User: The target is a Cohnella protein annotated as cell division protein FtsJ, possibly just one domain of it, and the binder is an antibody Fv.

Target sequence: MKNLFLDDKRVAPDGYVLVKSVRQCIEYLERNAVARLSLDYNLGKNKPKGYRVALYMVRRKKFPPHITIHSNSPRGRMKMYRLLARHKPKGVSLEIRPLPTPLK

Starting design: VH: QVQLQESGPGLVKPSETLSLTCTVSGGSFSGAELSWIRQPPGKGLEWIGYIYSDGISNYNPSLRSRVTISVDTSKNQFSLKLSSVTAADTAVYYCARYQESRRKDGSIDYIWGQGTMVTVSS VL: DIQMTQSPSSLSASVGDRVTITCQASQDIDIIVNWYQQKPGKAPKLLIYDDDSSATGVPSRFSGSGSGTDFTFTISSLQPEDIATYYCQQSLVGSDTFGLGTKVDIK

What is the site like?

Model: It is a largely helical surface rich in positive charge. The target presents Arg23, Arg52, Arg59, Arg60, Lys79, Arg82 and Arg86, along with a loop running from Asn46 to Lys49. Every structure and binding outcome here comes from computation, not from measurement. Antibody residues are labelled heavy or light and numbered sequentially along each chain, without an antibody numbering scheme.

User: How would heavy Tyr52 to Gln, light Ser95 to Ile and light Asp96 to Leu together change engagement with the target?

Model: They are predicted to weaken it greatly. Originally, heavy Tyr52 rests against target Arg60, while target Arg59 takes a hydrogen bond from the light Ser95 backbone and a salt bridge from light Asp96. The variant has no reliable placement. Losing an aromatic ring and an acid beside these arginines may matter, but the mutations cannot be judged separately.

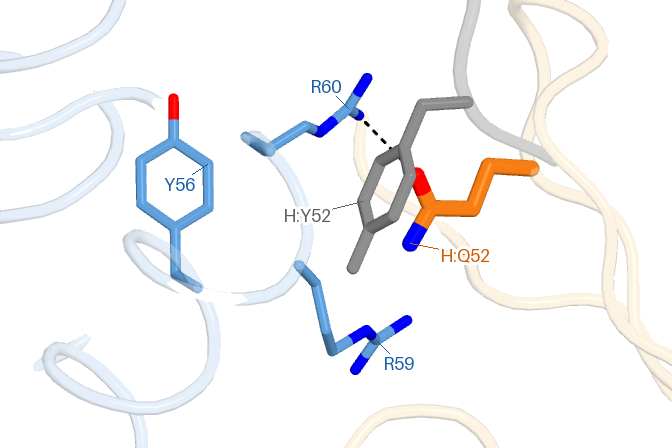
Heavy Tyr52 to Gln near target Tyr56, Arg59 and Arg60, with the old side chain gray, the new one orange and target residues blue. Throughout, dashed lines are the polar contacts of just the one model drawn; the discussion ignores those that don't recur across predictions.

User: Should heavy Asp54 to Glu be avoided?

Model: Not necessarily; it is neutral in the predictions. The longer acid keeps the salt bridge to target Arg60 and also lies against it, although hydrogen bonds to target Arg52 and Arg59 disappear elsewhere. Either acid seems to serve, and the starting design stays.

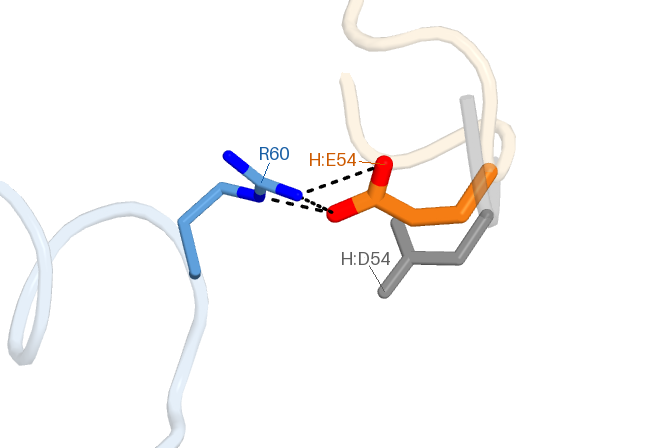
Heavy Asp54 to Glu beside target Arg60.

User: Is the effect of heavy Ser30 to Lys on affinity positive, negative or null?

Model: Essentially null, as modelled. The serine hydrogen-bonds to target Glu30. Lysine could in principle pair with that acid, but it only grazes it, so the mutation is not kept.

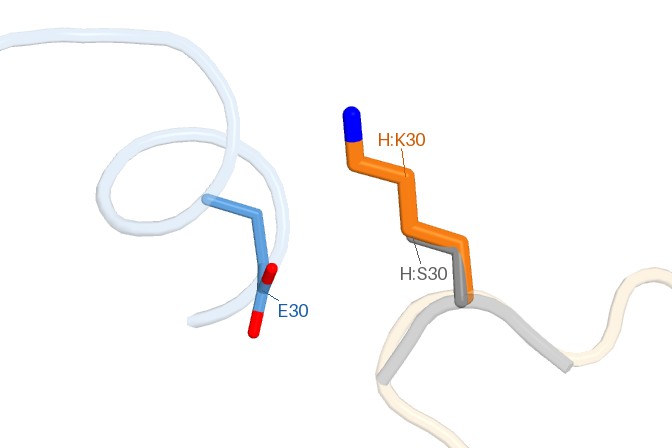
Heavy Ser30 to Lys beside target Glu30.

User: Does the light Ile29 to Asn variant bind more tightly than the best design so far?

Model: No, predicted binding is essentially unchanged. Asparagine keeps the backbone hydrogen bond to target Arg86 but gives up isoleucine's packing there, and hydrogen bonds to target Lys47 go elsewhere. That packing appears dispensable, though the isoleucine stays.

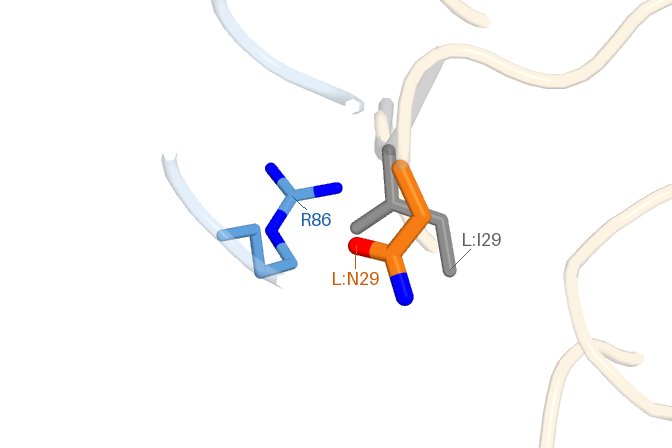
Light Ile29 to Asn beside target Arg86.

User: How would light Gly94 to Tyr change engagement?

Model: It strengthens predicted engagement. Glycine makes no lasting contact, whereas tyrosine lies against target Val58 and Arg59, and the neighboring light Val93 backbone gains a hydrogen bond to Arg59. The ring probably covers unused nonpolar surface, including the arginine's carbon stalk, outweighing hydrogen bonds lost elsewhere. This becomes the best design so far.

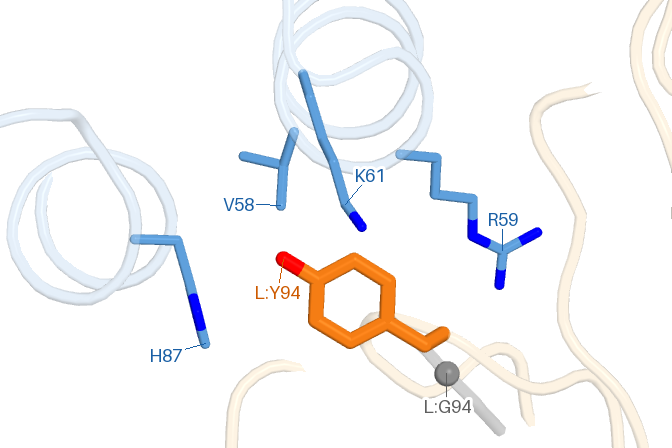
Light Gly94 to Tyr among target Val58, Arg59, Lys61 and His87.

User: Should the combination of heavy Ser30 to Arg, heavy Ile56 to Tyr and heavy Glu100 to Asn be avoided?

Model: Yes, predicted binding drops sharply. Heavy Arg30 sits against target Arg31, bringing like charges together. Heavy Tyr56 presses on target Arg59 and Arg60, which isoleucine only brushed, while light Tyr94 loses its contacts. Heavy Asn100 still hydrogen-bonds to target Arg23 but leaves target Pro48. Repulsion and crowding are both plausible causes.

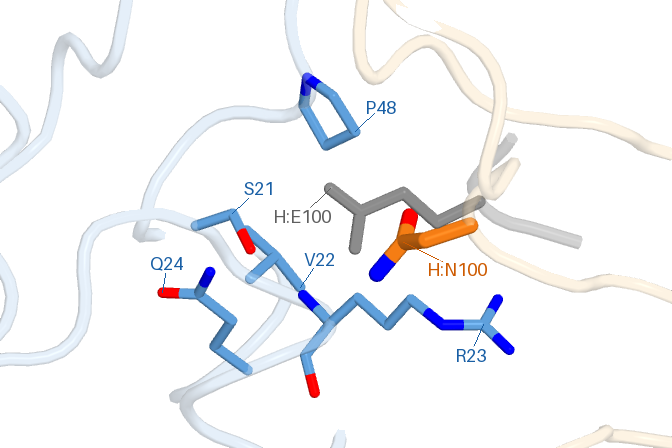
Heavy Glu100 to Asn near target Val22, Arg23 and Pro48.

User: Is the effect of heavy Ile108 to Val positive, negative or null?

Model: Null, by prediction. Both side chains touch target Pro48, so the smaller hydrophobic residue seems sufficient. Light Asn34 regains a hydrogen bond to target Arg52 without a clear benefit, and the isoleucine is retained.

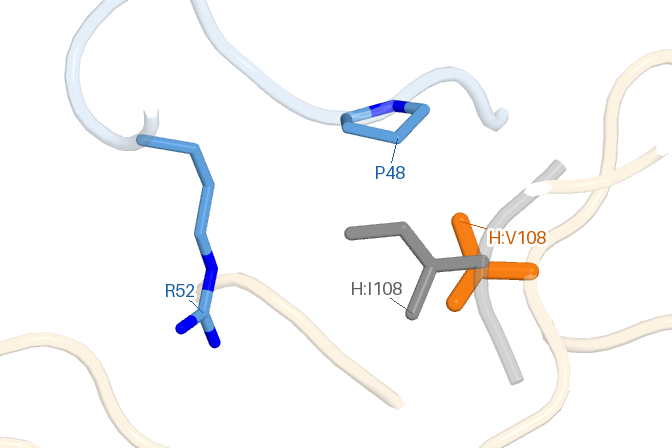
Heavy Ile108 to Val near target Pro48 and Arg52.

User: Does the light Ile32 to Pro variant bind more tightly than the best design so far?

Model: No, it is expected to bind more weakly. Isoleucine contacts target Tyr51 and Arg52, but proline reaches only Tyr51. The light Asp30 backbone also loses its hydrogen bond to Tyr51. Despite new contacts from the heavy chain, proline's short, rigid ring may fit this part of the loop poorly.

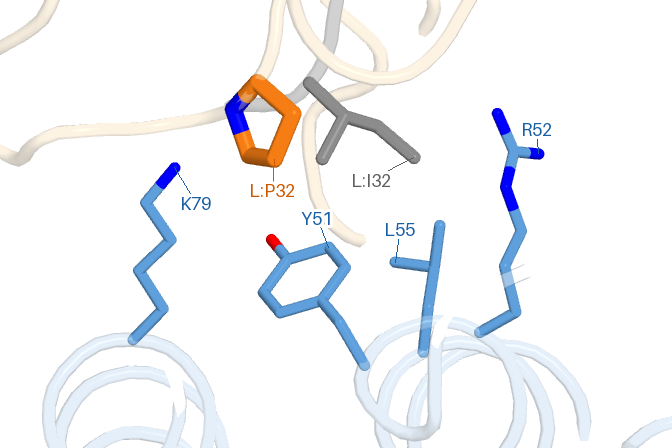
Light Ile32 to Pro near target Tyr51, Arg52, Leu55 and Lys79.

User: How would heavy Ile56 to Trp change engagement?

Model: It greatly weakens modelled engagement. Where isoleucine makes only glancing contact, tryptophan spreads over target Arg59, Arg60 and Lys61 and hydrogen-bonds to the Arg59 backbone. But heavy Tyr52 comes off Arg59, and light Tyr94 comes off both Arg59 and target Val58. The same losses accompany tyrosine at heavy 56, suggesting that a large ring here displaces more useful neighbors.

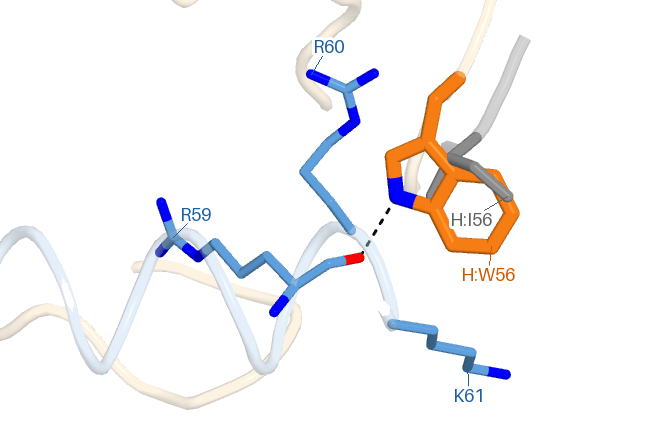
Heavy Ile56 to Trp beside target Arg59, Arg60 and Lys61.

User: Should heavy Tyr50 to Asp, heavy Ile56 to Tyr and light Asp50 to Trp be avoided as a set?

Model: Yes, computed binding falls steeply. The set removes the heavy Tyr50 ring from target Arg59 and again enlarges heavy 56. It also removes light Asp50, which forms a salt bridge with target Arg52 and a hydrogen bond to the target Lys49 backbone. No dependable binding mode emerges, and any of these changes could be responsible.

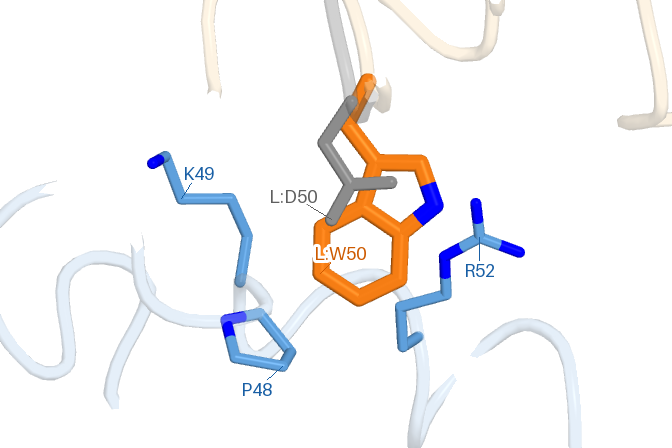
Light Asp50 to Trp near target Pro48, Lys49 and Arg52, with the variant laid onto the earlier design's pose.

User: Taken together, are heavy Glu33 to Ser, heavy Gly106 to Asp and light Tyr49 to Asp positive, negative or null for affinity?

Model: Strongly negative, in the predictions. The new acids do find partners: heavy Asp106, replacing a glycine with little contact, pairs with target Arg23, and light Asp49 pairs with target Arg52. However, heavy Ser33 cannot keep the salt bridge to target Arg59, light Tyr49's contacts with the target loop from Asn46 to Pro48 vanish, and light Tyr94 disengages. New charge pairs apparently cannot make up for these losses.

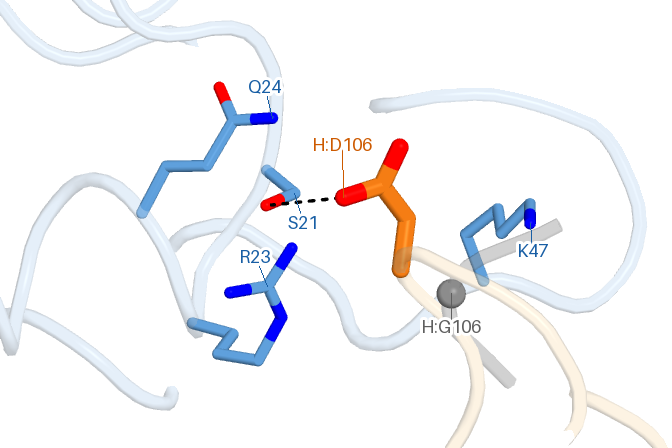
Heavy Gly106 to Asp near target Ser21, Arg23 and Lys47.

User: Does the light Asp96 to Asn variant bind more tightly than the best design so far?

Model: No, predicted binding is weaker. The salt bridge to target Arg59 becomes a neutral hydrogen bond, and heavy Tyr52 loses contact with that arginine. Because asparagine is nearly the same shape as aspartate, this points to the charge itself being valuable.

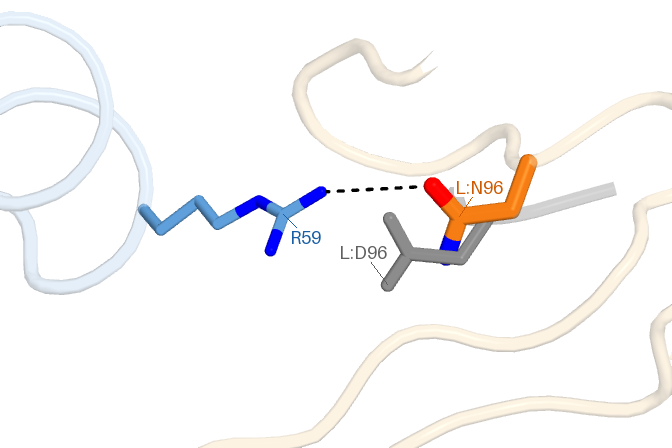
Light Asp96 to Asn beside target Arg59.

User: How would heavy Glu100 to Arg, light Ile32 to Asn and light Ser53 to Asp together change engagement?

Model: They are expected to weaken it severely. Beforehand, heavy Glu100 contacts target Arg23 and Pro48, light Ile32 covers target Tyr51 and Arg52, and light Ser53 hydrogen-bonds to target Lys49. The variant's position is too uncertain to assign contacts. Positive charge near Arg23 and a polar group against Tyr51 are suspects, but neither is isolated.

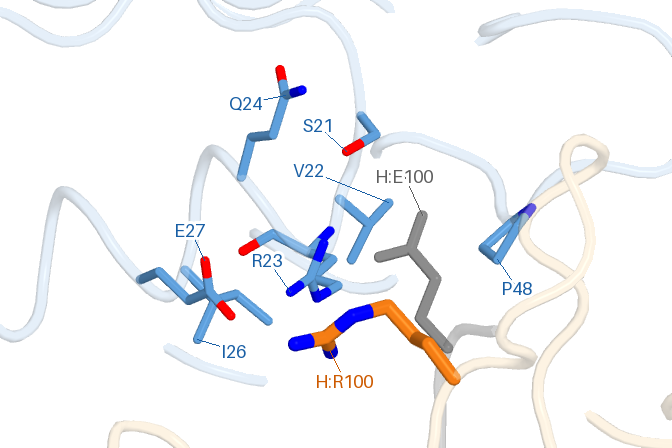
Heavy Glu100 to Arg near target Val22, Arg23, Glu27 and Pro48.

User: Should heavy Tyr52 to Leu, light Asn34 to His and light Tyr49 to Asn be avoided together?

Model: Yes, modelled binding drops a long way. Heavy Leu52 still touches target Arg59 and Arg60 but no longer target Tyr56. Light His34 hydrogen-bonds to target Arg52, which asparagine hardly reaches in the best design so far. Light Asn49 loses all steady contact with the target loop. Both designs that replace light Tyr49 fare badly, hinting that its ring matters, though each carries other mutations.

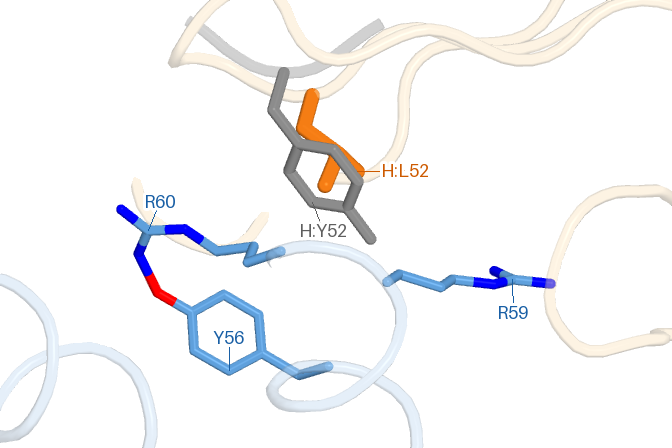
Heavy Tyr52 to Leu beside target Tyr56, Arg59 and Arg60.

User: Is the effect of light Val93 to Ala positive, negative or null?

Model: The predicted effect is positive. Alanine keeps both the backbone hydrogen bond to target Arg59 and the contact with target His87, so the local contacts do not explain the gain. Elsewhere, light Asp28 forms a salt bridge with target Arg82, and light Asn34 and Ser53 regain hydrogen bonds to target Arg52 and Lys47. A smaller side chain may let the light chain settle better. This is now the best design so far.

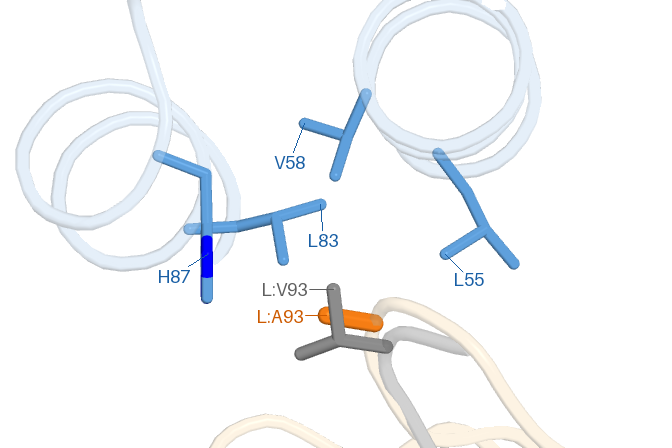
Light Val93 to Ala among target Leu55, Val58, Leu83 and His87.

User: Does a variant with heavy Tyr52 to Glu, heavy Tyr98 to Asp and light Asp30 to Gln bind more tightly than that?

Model: No, it is predicted to bind far more weakly. It replaces the rings that lie against target Arg52, Arg59 and Arg60 with acids, and removes light Asp30's salt bridges to target Arg82 and Arg86. No convincing complex results. The blame cannot be divided, but adding acids evidently offers no guarantee on this basic surface.

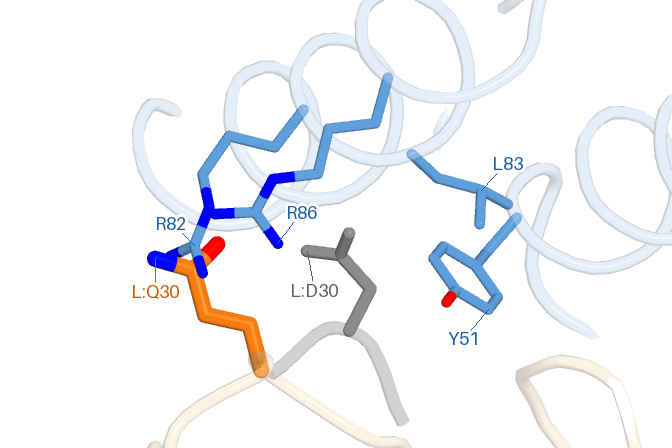
Light Asp30 to Gln near target Tyr51, Arg82, Leu83 and Arg86, with the variant laid onto the earlier design's pose.

User: How would heavy Glu100 to Tyr change engagement?

Model: It leaves computed engagement about the same. Tyrosine gives up the hydrogen bond to the target Arg23 backbone, keeps contact with Arg23 and target Pro48, and adds target Val22. The trade looks even, suggesting that an acid is unnecessary here. The best design so far is unchanged.

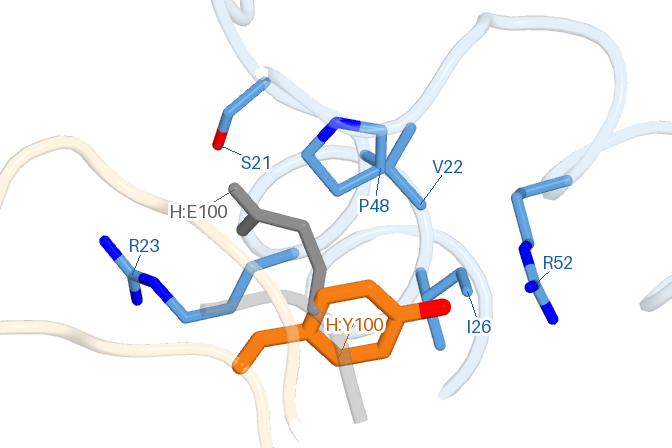
Heavy Glu100 to Tyr near target Val22, Arg23, Ile26 and Pro48.

User: Should the combination of heavy Tyr52 to Phe, heavy Glu100 to Tyr and light Asp30 to Pro be avoided?

Model: No, it boosts predicted binding and is kept. Heavy Phe52 leaves target Tyr56 but holds a ring against target Arg59 and Arg60, and heavy Tyr100 again covers target Val22, Arg23 and Pro48. Light Pro30 gives up the salt bridges to target Arg82 and Arg86 and nestles against target Tyr51, Arg82 and Leu83, a patch whose nonpolar surface may suit proline. Since heavy Tyr100 alone is neutral, the gain probably involves one or both of the other mutations.

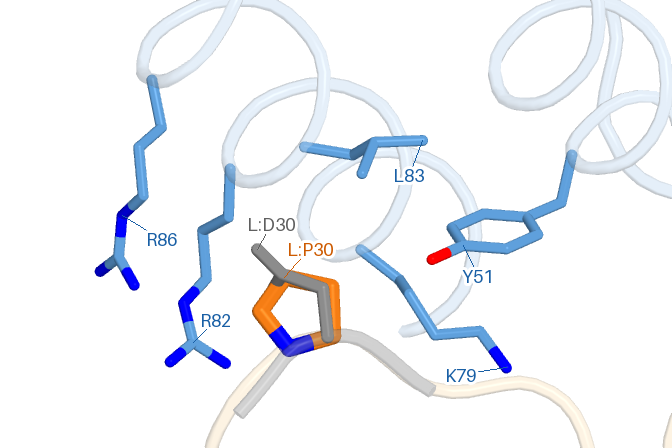
Light Asp30 to Pro among target Tyr51, Lys79, Arg82, Leu83 and Arg86.

User: Which design is best overall?

Model: That last one, which is predicted to bind far better than the start and has a confidently modelled interface. It carries heavy Tyr52 to Phe, heavy Glu100 to Tyr, light Asp30 to Pro, light Val93 to Ala and light Gly94 to Tyr.

Final design: VH: QVQLQESGPGLVKPSETLSLTCTVSGGSFSGAELSWIRQPPGKGLEWIGYIFSDGISNYNPSLRSRVTISVDTSKNQFSLKLSSVTAADTAVYYCARYQYSRRKDGSIDYIWGQGTMVTVSS VL: DIQMTQSPSSLSASVGDRVTITCQASQDIPIIVNWYQQKPGKAPKLLIYDDDSSATGVPSRFSGSGSGTDFTFTISSLQPEDIATYYCQQSLAYSDTFGLGTKVDIK

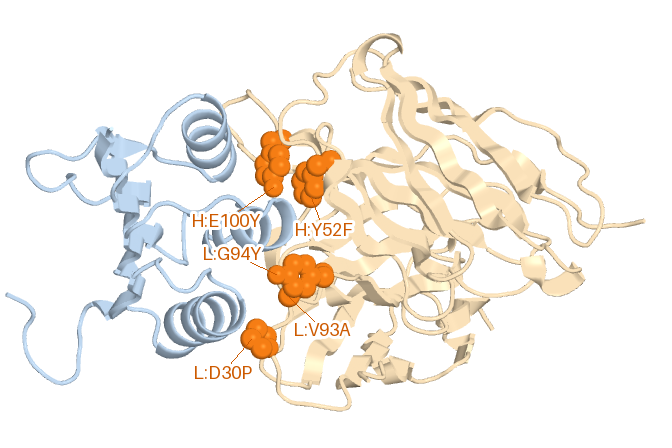
The whole final complex, with the target pale blue, the binder pale orange and the side chains that differ from the start as orange spheres.

User: What does this target want from a binder?

Model: The predictions favor surrounding target Arg59 with both charge and rings: acids at light 96 and heavy 33, and aromatics at light 94, heavy 50 and heavy 52. Single mutations support the light 96 acid and light 94 tyrosine most directly, along with a small alanine at light 93. Either acid at heavy 54 pairs with target Arg60.

Around target Arg52 and the adjacent loop, the favored designs keep light Asp50, light Tyr49 and heavy Tyr98, although these are only changed in combinations. Light Asp51 and Asp52, never varied, pair with target Lys79 and Lys49. Near target Tyr51, the predictions favor isoleucine at light 32 and accept proline at light 30. Heavy 100 takes glutamate or tyrosine, and heavy 108 isoleucine or valine.

They disfavor large rings at heavy 56, proline at light 32 and loss of charge at light 96, and they caution against trading the aromatic contacts for extra acids simply because the target is positive.